# Reading a designed antibody against a GntR-family regulator, one change at a time

The target is a GntR family transcriptional regulator from Streptomycetaceae:

Target: MSVRADDPRPPKVQVAAILRDEITSGGIAPGQRLDSVRALALRFGIASQTVTSALKILIEEGVIRSVPNRGYFVQSPTDDPQGSSEYQAIVKRLDEVSEAVRLLTDRVADLEGTVRRDGK

The starting binder is an antibody Fv, with residues numbered sequentially along each chain (H: heavy, L: light):

Starting design: VH: QVQLQQPGAELVKPGASVKLSCKASGYTFTSYHMNWVKQRPGQGLEWIGNISPASGDTHYNEKFKNKATLTVDTSSSTAYMQLSSLTSDDSAVYYCANYLGNKAYWGQGTLVTVSA VL: DIVMTQAAPSVPVTPGESVSISCRSSKSLLYLLGINLLYWFLQRPGQSPQLLIYRASDRGSGVPDRFSGSGSGTAFTLRISRVEAEDVGVYYCLQSLQLPLTFGAGTKLELK

The predicted pose of the binder on its target:
Amino acid sequence: MSVRADDPRPPKVQVAAILRDEITSGGIAPGQRLDSVRALALRFGIASQTVTSALKILIEEGVIRSVPNRGYFVQSPTDDPQGSSEYQAIVKRLDEVSEAVRLLTDRVADLEGTVRRDGK
Amino acid sequence: QVQLQQPGAELVKPGASVKLSCKASGYTFTSYHMNWVKQRPGQGLEWIGNISPASGDTHYNEKFKNKATLTVDTSSSTAYMQLSSLTSDDSAVYYCANYLGNKAYWGQGTLVTVSA
Amino acid sequence: DIVMTQAAPSVPVTPGESVSISCRSSKSLLYLLGINLLYWFLQRPGQSPQLLIYRASDRGSGVPDRFSGSGSGTAFTLRISRVEAEDVGVYYCLQSLQLPLTFGAGTKLELK
Repeated sequence: MSVRADDPRPPKVQVAAILRDEITSGGIAPGQRLDSVRALALRFGIASQTVTSALKILIEEGVIRSVPNRGYFVQSPTDDPQGSSEYQAIVKRLDEVSEAVRLLTDRVADLEGTVRRDGK
Repeated sequence: QVQLQQPGAELVKPGASVKLSCKASGYTFTSYHMNWVKQRPGQGLEWIGNISPASGDTHYNEKFKNKATLTVDTSSSTAYMQLSSLTSDDSAVYYCANYLGNKAYWGQGTLVTVSA
Repeated sequence: DIVMTQAAPSVPVTPGESVSISCRSSKSLLYLLGINLLYWFLQRPGQSPQLLIYRASDRGSGVPDRFSGSGSGTAFTLRISRVEAEDVGVYYCLQSLQLPLTFGAGTKLELK
């Protein structure tokens, strides 16, 4: 459960993706409070600033919301469904493209380990 | 290896309290909510509540709000559920569980028998 | 509270057949990113529940591909192709959209 060196995405994007997957898998119910920035930093073994940057991504996506003096909460379906839905669809597409790029990078590395016949 | 270890059985008297344990291993205890689930003999599953080990935040099913108290001891990676004022209706198997994306881990359950 | 309804308390099946188990919710389970916050669990006799499906359609780790989930919103189906003797047990749906988390009453799969 950590930032991976073989993932081309920035650490903040990787952490946001992990948390997004946990939320969308039902690990933290809508309306529940996320662990603190400090606790998340310890969990992922990263700087608190990187965690804050990851949470900002999730806020922009409408997956979580910040409540002053209370922390970060998993977004309820009734909080901002239209904006969240469209933005989340775009983010999902970007994640899919990033994964495809990673897989292609691995295949190119494999092909470079064997002599390429036609230069494609 | 993720494991949630629960004692197999508890025999208790009506009116007493019991504190059930769920010892976690094989993952970072503070990273995931711990859920508690009741199952009466031959019956279905009921969610009692959950607790965040990192913050101590609890959420209870209203049905169990005056029956169950959830706590954690992070130094021993152990979650606890105390059941109070026991009656025969409390006789059941009680599970601890957490859900980690494409995996779910359940304890083996503790059979609580409330008998005079 | 969200009420989860599994209309069939039991379903008899012959080994090798396919079967479908239904679950309905009193409120849409559709969440952000077009996903549904619904689980399927199997509890074999004498065992703890085990995860089969999460997000209505994604198989849990190590779950055979003869298990598949479908549906969205308020109606969901677990399909078991080529039923085997080890599939005997009680199947539960669980919603995680809203606290309290709620289970369906269960559907018992019985070999005949």

Every structure and every effect on binding described here is a structure prediction model's reasonable guess, and none has been measured.

## The second light-chain loop

What does L:Arg55→Leu do to the binding of the binder? It is predicted to impair binding severely. In the starting design, L:Arg55 forms a salt bridge with the target's Asp21 and packs against Thr24 and Ser25. With leucine there, the model no longer places the binder with confidence. The likely reason is charge: leucine has none to offer Asp21. The starting design remains the working design.

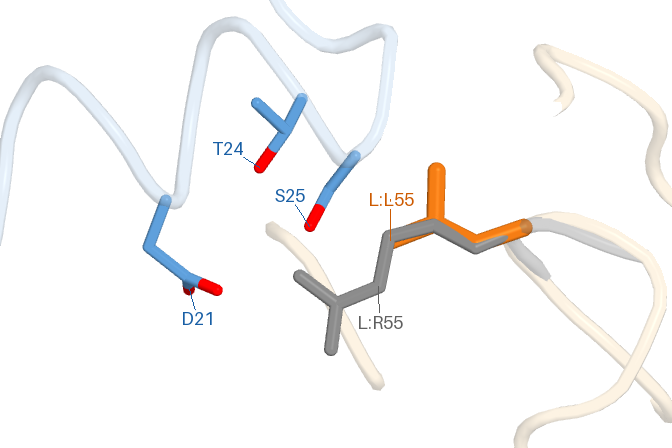
L:Arg55→Leu laid onto the earlier design's pose, with the old side chain in gray, the new one in orange and the target's Asp21, Thr24 and Ser25 in blue. These views use one predicted model apiece and draw its polar contacts as dashes; a bond that most other predictions lack is treated as absent in the text.

Can you tell whether binding gets better or worse with the variant that pairs H:Asp57→Ser with L:Arg55→Tyr? Much worse, most likely. H:Asp57 starts out in a salt bridge with the target's Arg33, and L:Arg55 in the one with Asp21. Neither new residue gets a confident placement. Serine and tyrosine are both uncharged, so both salt bridges are presumably lost, though the pair can't show how much each matters. The working design stays as it was.

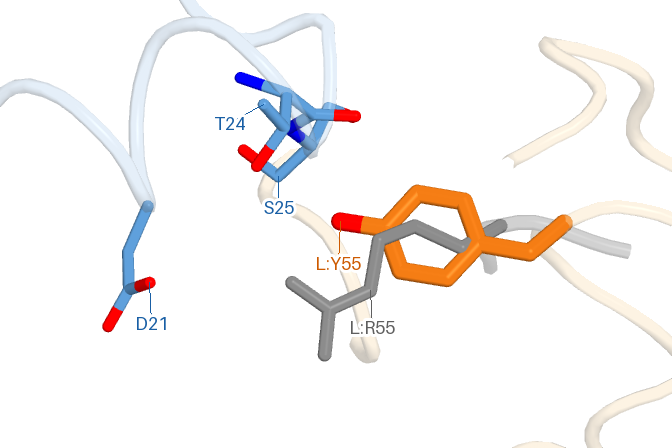
L:Arg55→Tyr beside the target's Asp21, Thr24 and Ser25.

## The first and third light-chain loops

Suppose we introduce L:Leu37→Asp and L:Ser96→Thr together. What happens to binding? It is predicted to decrease. L:Leu37 packs against the target's Thr24 and Pro30, while L:Asp37 has only slight contact with Thr24. Position 96 touches Gly26, Ala29 and Pro30 lightly before and after. L:Tyr39 gains packing on Ser25, but L:Tyr31 loses its packing on Ile23. A charged side chain probably suits the spot beside Pro30 less well than a greasy one. Neither change is kept.

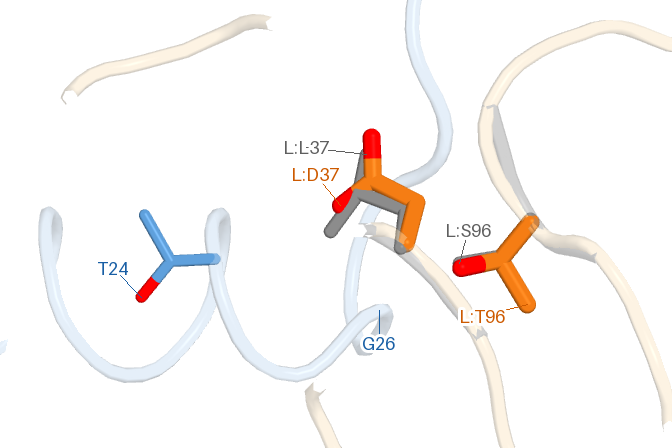
L:Leu37→Asp and L:Ser96→Thr near the target's Thr24 and Gly26, with the old binder laid onto the new pose.

What's the likely effect of L:Leu32→Thr with L:Leu99→Asp? Likely a loss in binding. L:Leu32 packs on the target's Gln75 and Gln88; L:Thr32 packs on Val63 instead. L:Leu99 packs on Ala29 and Gln32, whereas L:Asp99 keeps only a hydrogen bond to Gln32. L:Tyr31 gains a hydrogen bond to the backbone of Val63, and H:His59 loses its own to Gln32. Giving up two greasy side chains may be the cost, but the changes came together. The working design is unchanged.

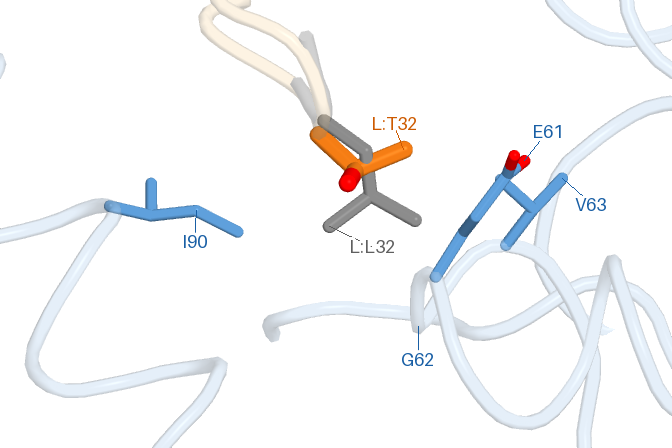
L:Leu32→Thr near the target's Glu61, Gly62, Val63 and Ile90, with the old binder laid onto the new pose.

Is the L:Leu33→His variant going to bind the target worse? No, about equally, by the model's estimate. L:Leu33 packs on the target's Arg20 and Gln88, while L:His33 only grazes Glu61 and Val63. The whole pose shifts: H:Tyr32 gains a hydrogen bond to the backbone of Met1, and H:Asn50 loses one to Gln32. These gains and losses may roughly cancel. With no predicted advantage, the change is not carried forward.

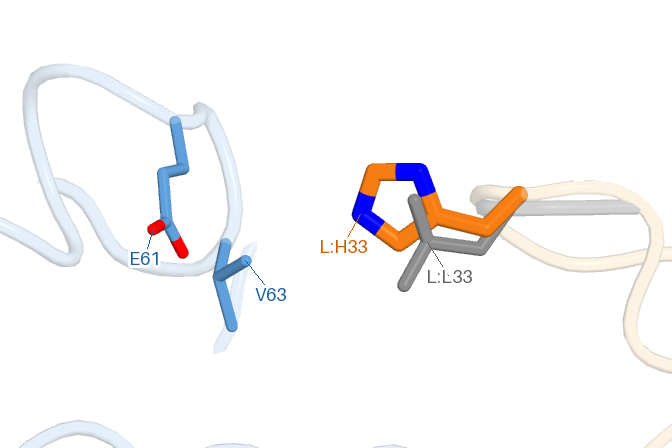
L:Leu33→His near the target's Glu61 and Val63, with the old binder laid onto the new pose.

What do L:Leu32→Gly and L:Ile35→Arg do to the binding of the binder? Together they are predicted to impair it. L:Leu32 loses its packing on Gln75 and Gln88, leaving glycine with a slight contact to the target's Tyr87. Position 35 packs on Thr24 either way, and L:Leu33 no longer packs on Arg20. Glycine has no side chain to fill leucine's place, which may be part of the problem, but arginine's share is unknown. The working design stands.

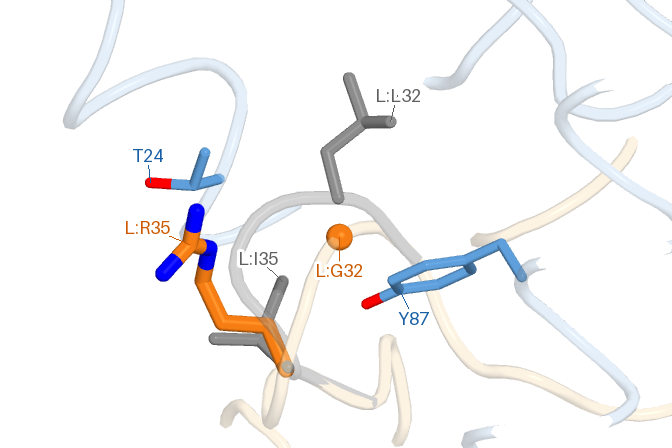
L:Leu32→Gly and L:Ile35→Arg near the target's Thr24 and Tyr87, with the old binder laid onto the new pose.

Can you tell whether binding gets better or worse with L:Tyr39→Phe? Better, most likely. L:Tyr39 hydrogen-bonds to the backbone of the target's Ser25; L:Phe39 gives that up and packs on Gly26. The two side chains differ only by a hydroxyl, so the less polar ring seems to suit this spot. Since this is the only change, the predicted gain belongs to it. L:Phe39 joins the working design.

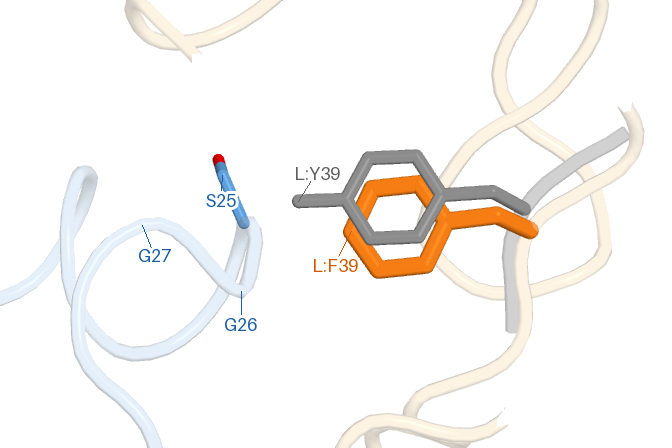
L:Tyr39→Phe beside the target's Ser25, Gly26 and Gly27.

## Where both chains meet the target

Suppose we introduce H:His33→Arg and L:Leu37→Tyr. What happens to binding? It is predicted to increase. H:His33 has only light contact with the target's Ile28 and Gln32. H:Arg33 packs on Gln32 and hydrogen-bonds to the backbone of the target's own Arg33. Position 37 packs on Pro30 before and after. Nearby, H:Asp57 now packs on Arg33, and L:Tyr31 packs on Gln75 while its hydrogen bond moves from the backbone of Gln75 to that of Ser76. Arginine's longer, polar side chain may help, but the pair shares the credit. Both changes are kept.

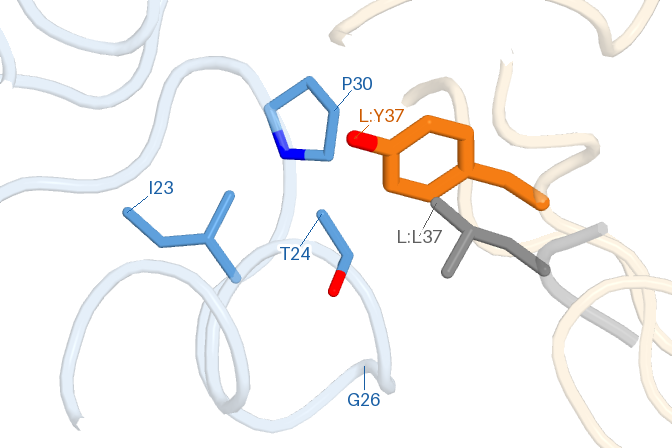
L:Leu37→Tyr near the target's Ile23, Thr24, Gly26 and Pro30.

What's the likely effect of H:Gly101→His with L:Tyr31→Leu? Likely a large loss in binding. H:His101 does gain something, packing on the target's Met1 and hydrogen-bonding to its backbone, where H:Gly101 lightly touched Asp21 and Ser25. L:Tyr31, however, packs on Pro30, Gln75, Ser76, Pro77 and Asp80, with hydrogen bonds to Asp80 and the backbone of Ser76. L:Leu31 keeps only Pro77. L:Leu32 and L:Leu33 also lose their packing on Val63, and L:Leu33 its packing on Arg20. Leucine's side chain can't hydrogen-bond, a plausible part of the loss. The working design is retained.

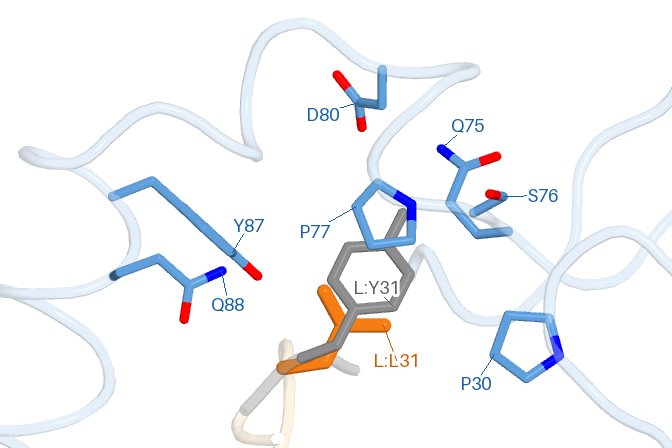
L:Tyr31→Leu near the target's Pro30, Gln75, Ser76, Pro77, Asp80, Tyr87 and Gln88.

Is the variant with H:Asn50→Gly and L:Tyr31→Ser going to bind the target worse? Yes, much worse, according to the prediction. H:Asn50 loses its hydrogen bond to Gln32, and glycine finds no lasting contact. L:Ser31 swaps tyrosine's broad contacts for a light touch on the target's Tyr87. The pose shifts, and H:Arg33, H:Asp57 and L:Leu32 lose their packing on Gln32, Arg33 and Val63. Serine is polar but probably too small to replace tyrosine. Neither change is adopted.

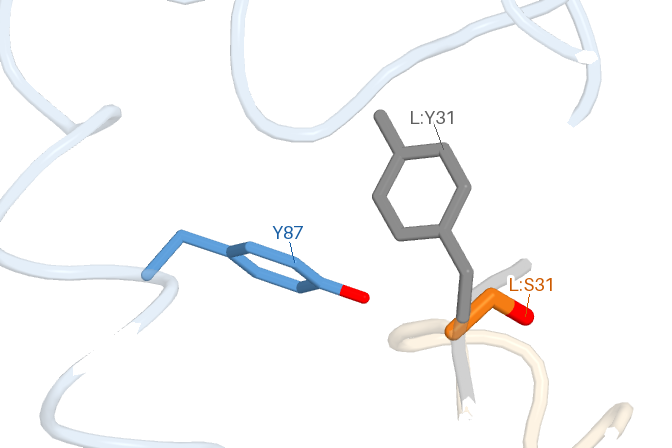
L:Tyr31→Ser near the target's Tyr87, with the old binder laid onto the new pose.

What do L:Ile35→Thr and L:Tyr37→His do to the binding of the binder? Together they are predicted to enhance it. Position 35 packs on the target's Thr24 with either residue. L:Tyr37 packs on Pro30, and L:His37 touches it only lightly. H:Ser31 loses a hydrogen bond to Arg43, and L:Leu32 its packing on Val63. These contacts don't explain the gain, nor can it be divided between the changes. Both enter the working design.

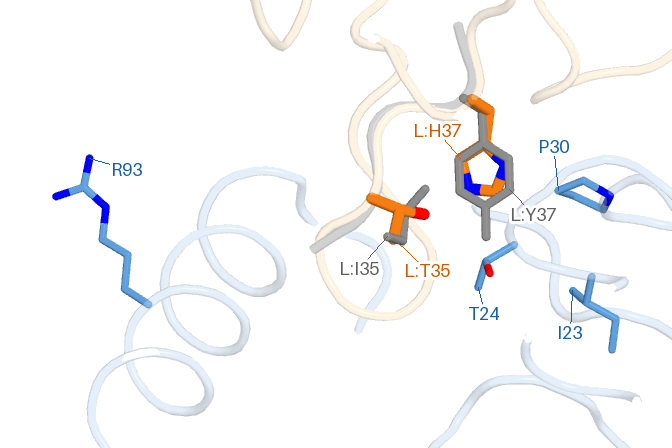
L:Ile35→Thr and L:Tyr37→His near the target's Ile23, Thr24, Pro30 and Arg93.

## The third heavy-chain loop

Can you tell whether binding gets better or worse with H:Leu100→Pro and H:Gly101→Ser? Most likely neither. Position 100 has no lasting target contact before or after. H:Gly101 hydrogen-bonds through its backbone to the target's Ser25, while H:Ser101 hydrogen-bonds to Asp21. H:Tyr32 also gains packing on Glu22. One hydrogen bond replacing another may explain the level result. The working design carries on without these changes.

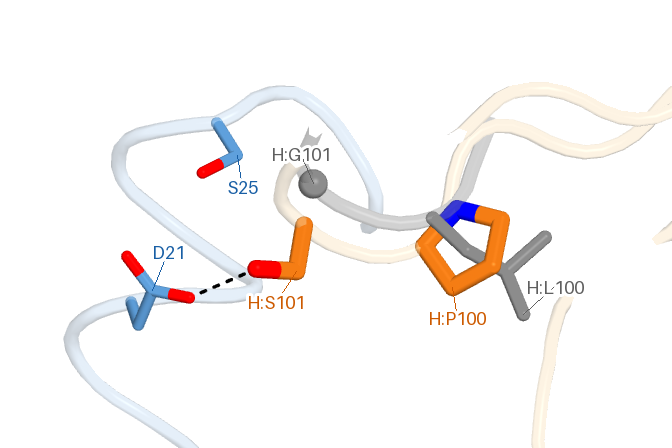
H:Leu100→Pro and H:Gly101→Ser near the target's Asp21 and Ser25.

## L:Tyr31 and the second heavy-chain loop

Suppose we introduce H:Ser55→Asn and L:Tyr31→Ile. What happens to binding? It is predicted to drop sharply. H:Ser55 only brushes the target's Arg33 and Asp35. L:Tyr31 now packs on Gln75, Ser76, Pro77, Asp80 and Gly83, and hydrogen-bonds to Asp80 and the backbone of Ser76. Neither replacement is placed with confidence. Isoleucine is greasy but can't make those side-chain hydrogen bonds, a likely handicap. The working design is kept.

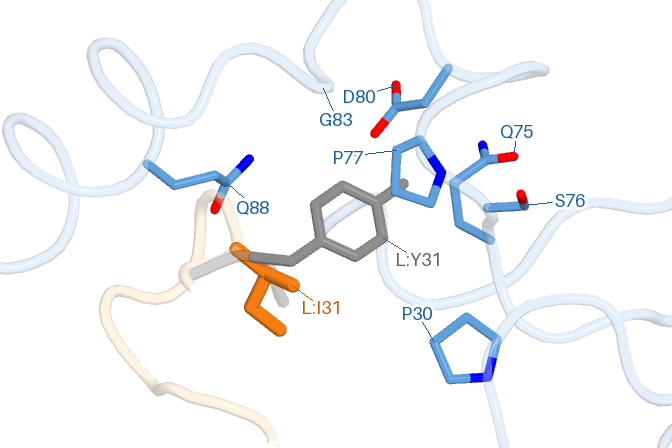
L:Tyr31→Ile laid onto the earlier design's pose, near the target's Pro30, Gln75, Ser76, Pro77, Asp80, Gly83 and Gln88.

What's the likely effect of H:Asn50→Lys with L:Tyr31→Gln? Likely a large loss in binding. H:Asn50 hydrogen-bonds to the target's Gln32, and L:Tyr31 has the same broad contacts as before. Again the model settles on no confident placement. Glutamine can hydrogen-bond but has no aromatic ring, which may be what is missing; the lysine could also contribute. The working design remains in place.

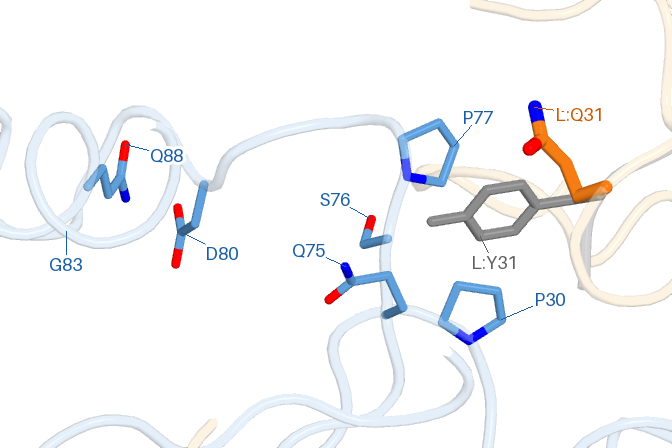
L:Tyr31→Gln near the target's Pro30, Gln75, Ser76, Pro77, Asp80, Gly83 and Gln88.

## The first heavy-chain loop

Is the variant with H:Arg33→Leu and L:Leu101→Phe going to bind the target worse? Yes, worse, the model suggests. H:Leu33 still packs on Gln32 but loses arginine's hydrogen bond to the backbone of the target's Arg33. L:Phe101 packs on Ala29, which L:Leu101 only skimmed. H:Tyr32 gains packing and a hydrogen bond on Glu22, while H:Ser52 loses its hydrogen bond to Asp35. Leucine's lack of polarity may matter here, though the pair leaves that open. Neither change is carried forward.

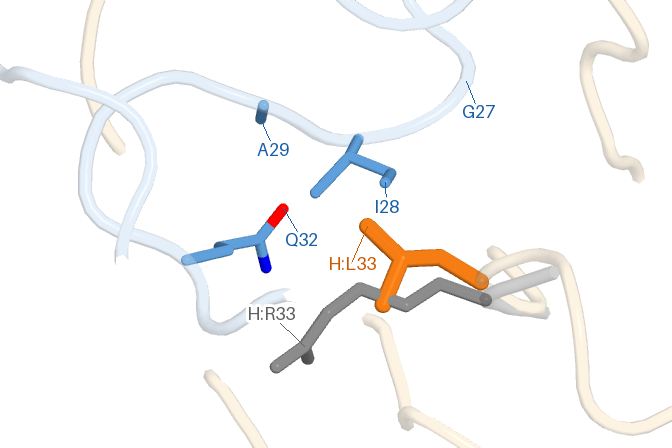
H:Arg33→Leu near the target's Gly27, Ile28, Ala29 and Gln32, with the old binder laid onto the new pose.

## The finished interface

The best design overall is therefore the working design that gained L:Thr35 and L:His37, which also carries H:Arg33 and L:Phe39. It is predicted to bind far better than the starting design.

Final design: VH: QVQLQQPGAELVKPGASVKLSCKASGYTFTSYRMNWVKQRPGQGLEWIGNISPASGDTHYNEKFKNKATLTVDTSSSTAYMQLSSLTSDDSAVYYCANYLGNKAYWGQGTLVTVSA VL: DIVMTQAAPSVPVTPGESVSISCRSSKSLLYLLGTNHLFWFLQRPGQSPQLLIYRASDRGSGVPDRFSGSGSGTAFTLRISRVEAEDVGVYYCLQSLQLPLTFGAGTKLELK

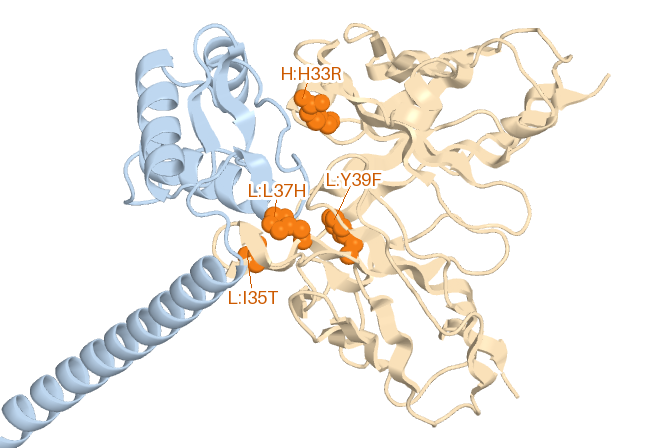
The whole final complex, with the target in pale blue, the binder in pale orange and the side chains that differ from the start as orange spheres.

## What this target wants from a binder

The predictions favor a positive charge at L:55, facing Asp21. Losing arginine there is costly even as a single change. They also favor a tyrosine at L:31, combining an aromatic ring with hydrogen bonding around Gln75 to Gly83. Leucine, serine, isoleucine and glutamine all fare far worse, though always alongside a second change.

At L:39, phenylalanine beats tyrosine on its own. At H:33, arginine looks preferable to histidine or leucine, but both comparisons include a light-chain change. Keeping H:Asn50 near Gln32 and H:Asp57 opposite Arg33 seems prudent, since their replacements appear only in variants that fare far worse, each with a damaging partner.

Greasy side chains look sensible at L:32 and L:99, with the same caution about paired changes. L:37 accepts tyrosine or histidine in improving pairs, while aspartate appears in a losing one. L:35 accepts threonine in an improving pair. L:33 tolerates histidine, and H:100 and H:101 tolerate proline and serine together. Above all, avoid removing the charge at L:55 or the tyrosine at L:31.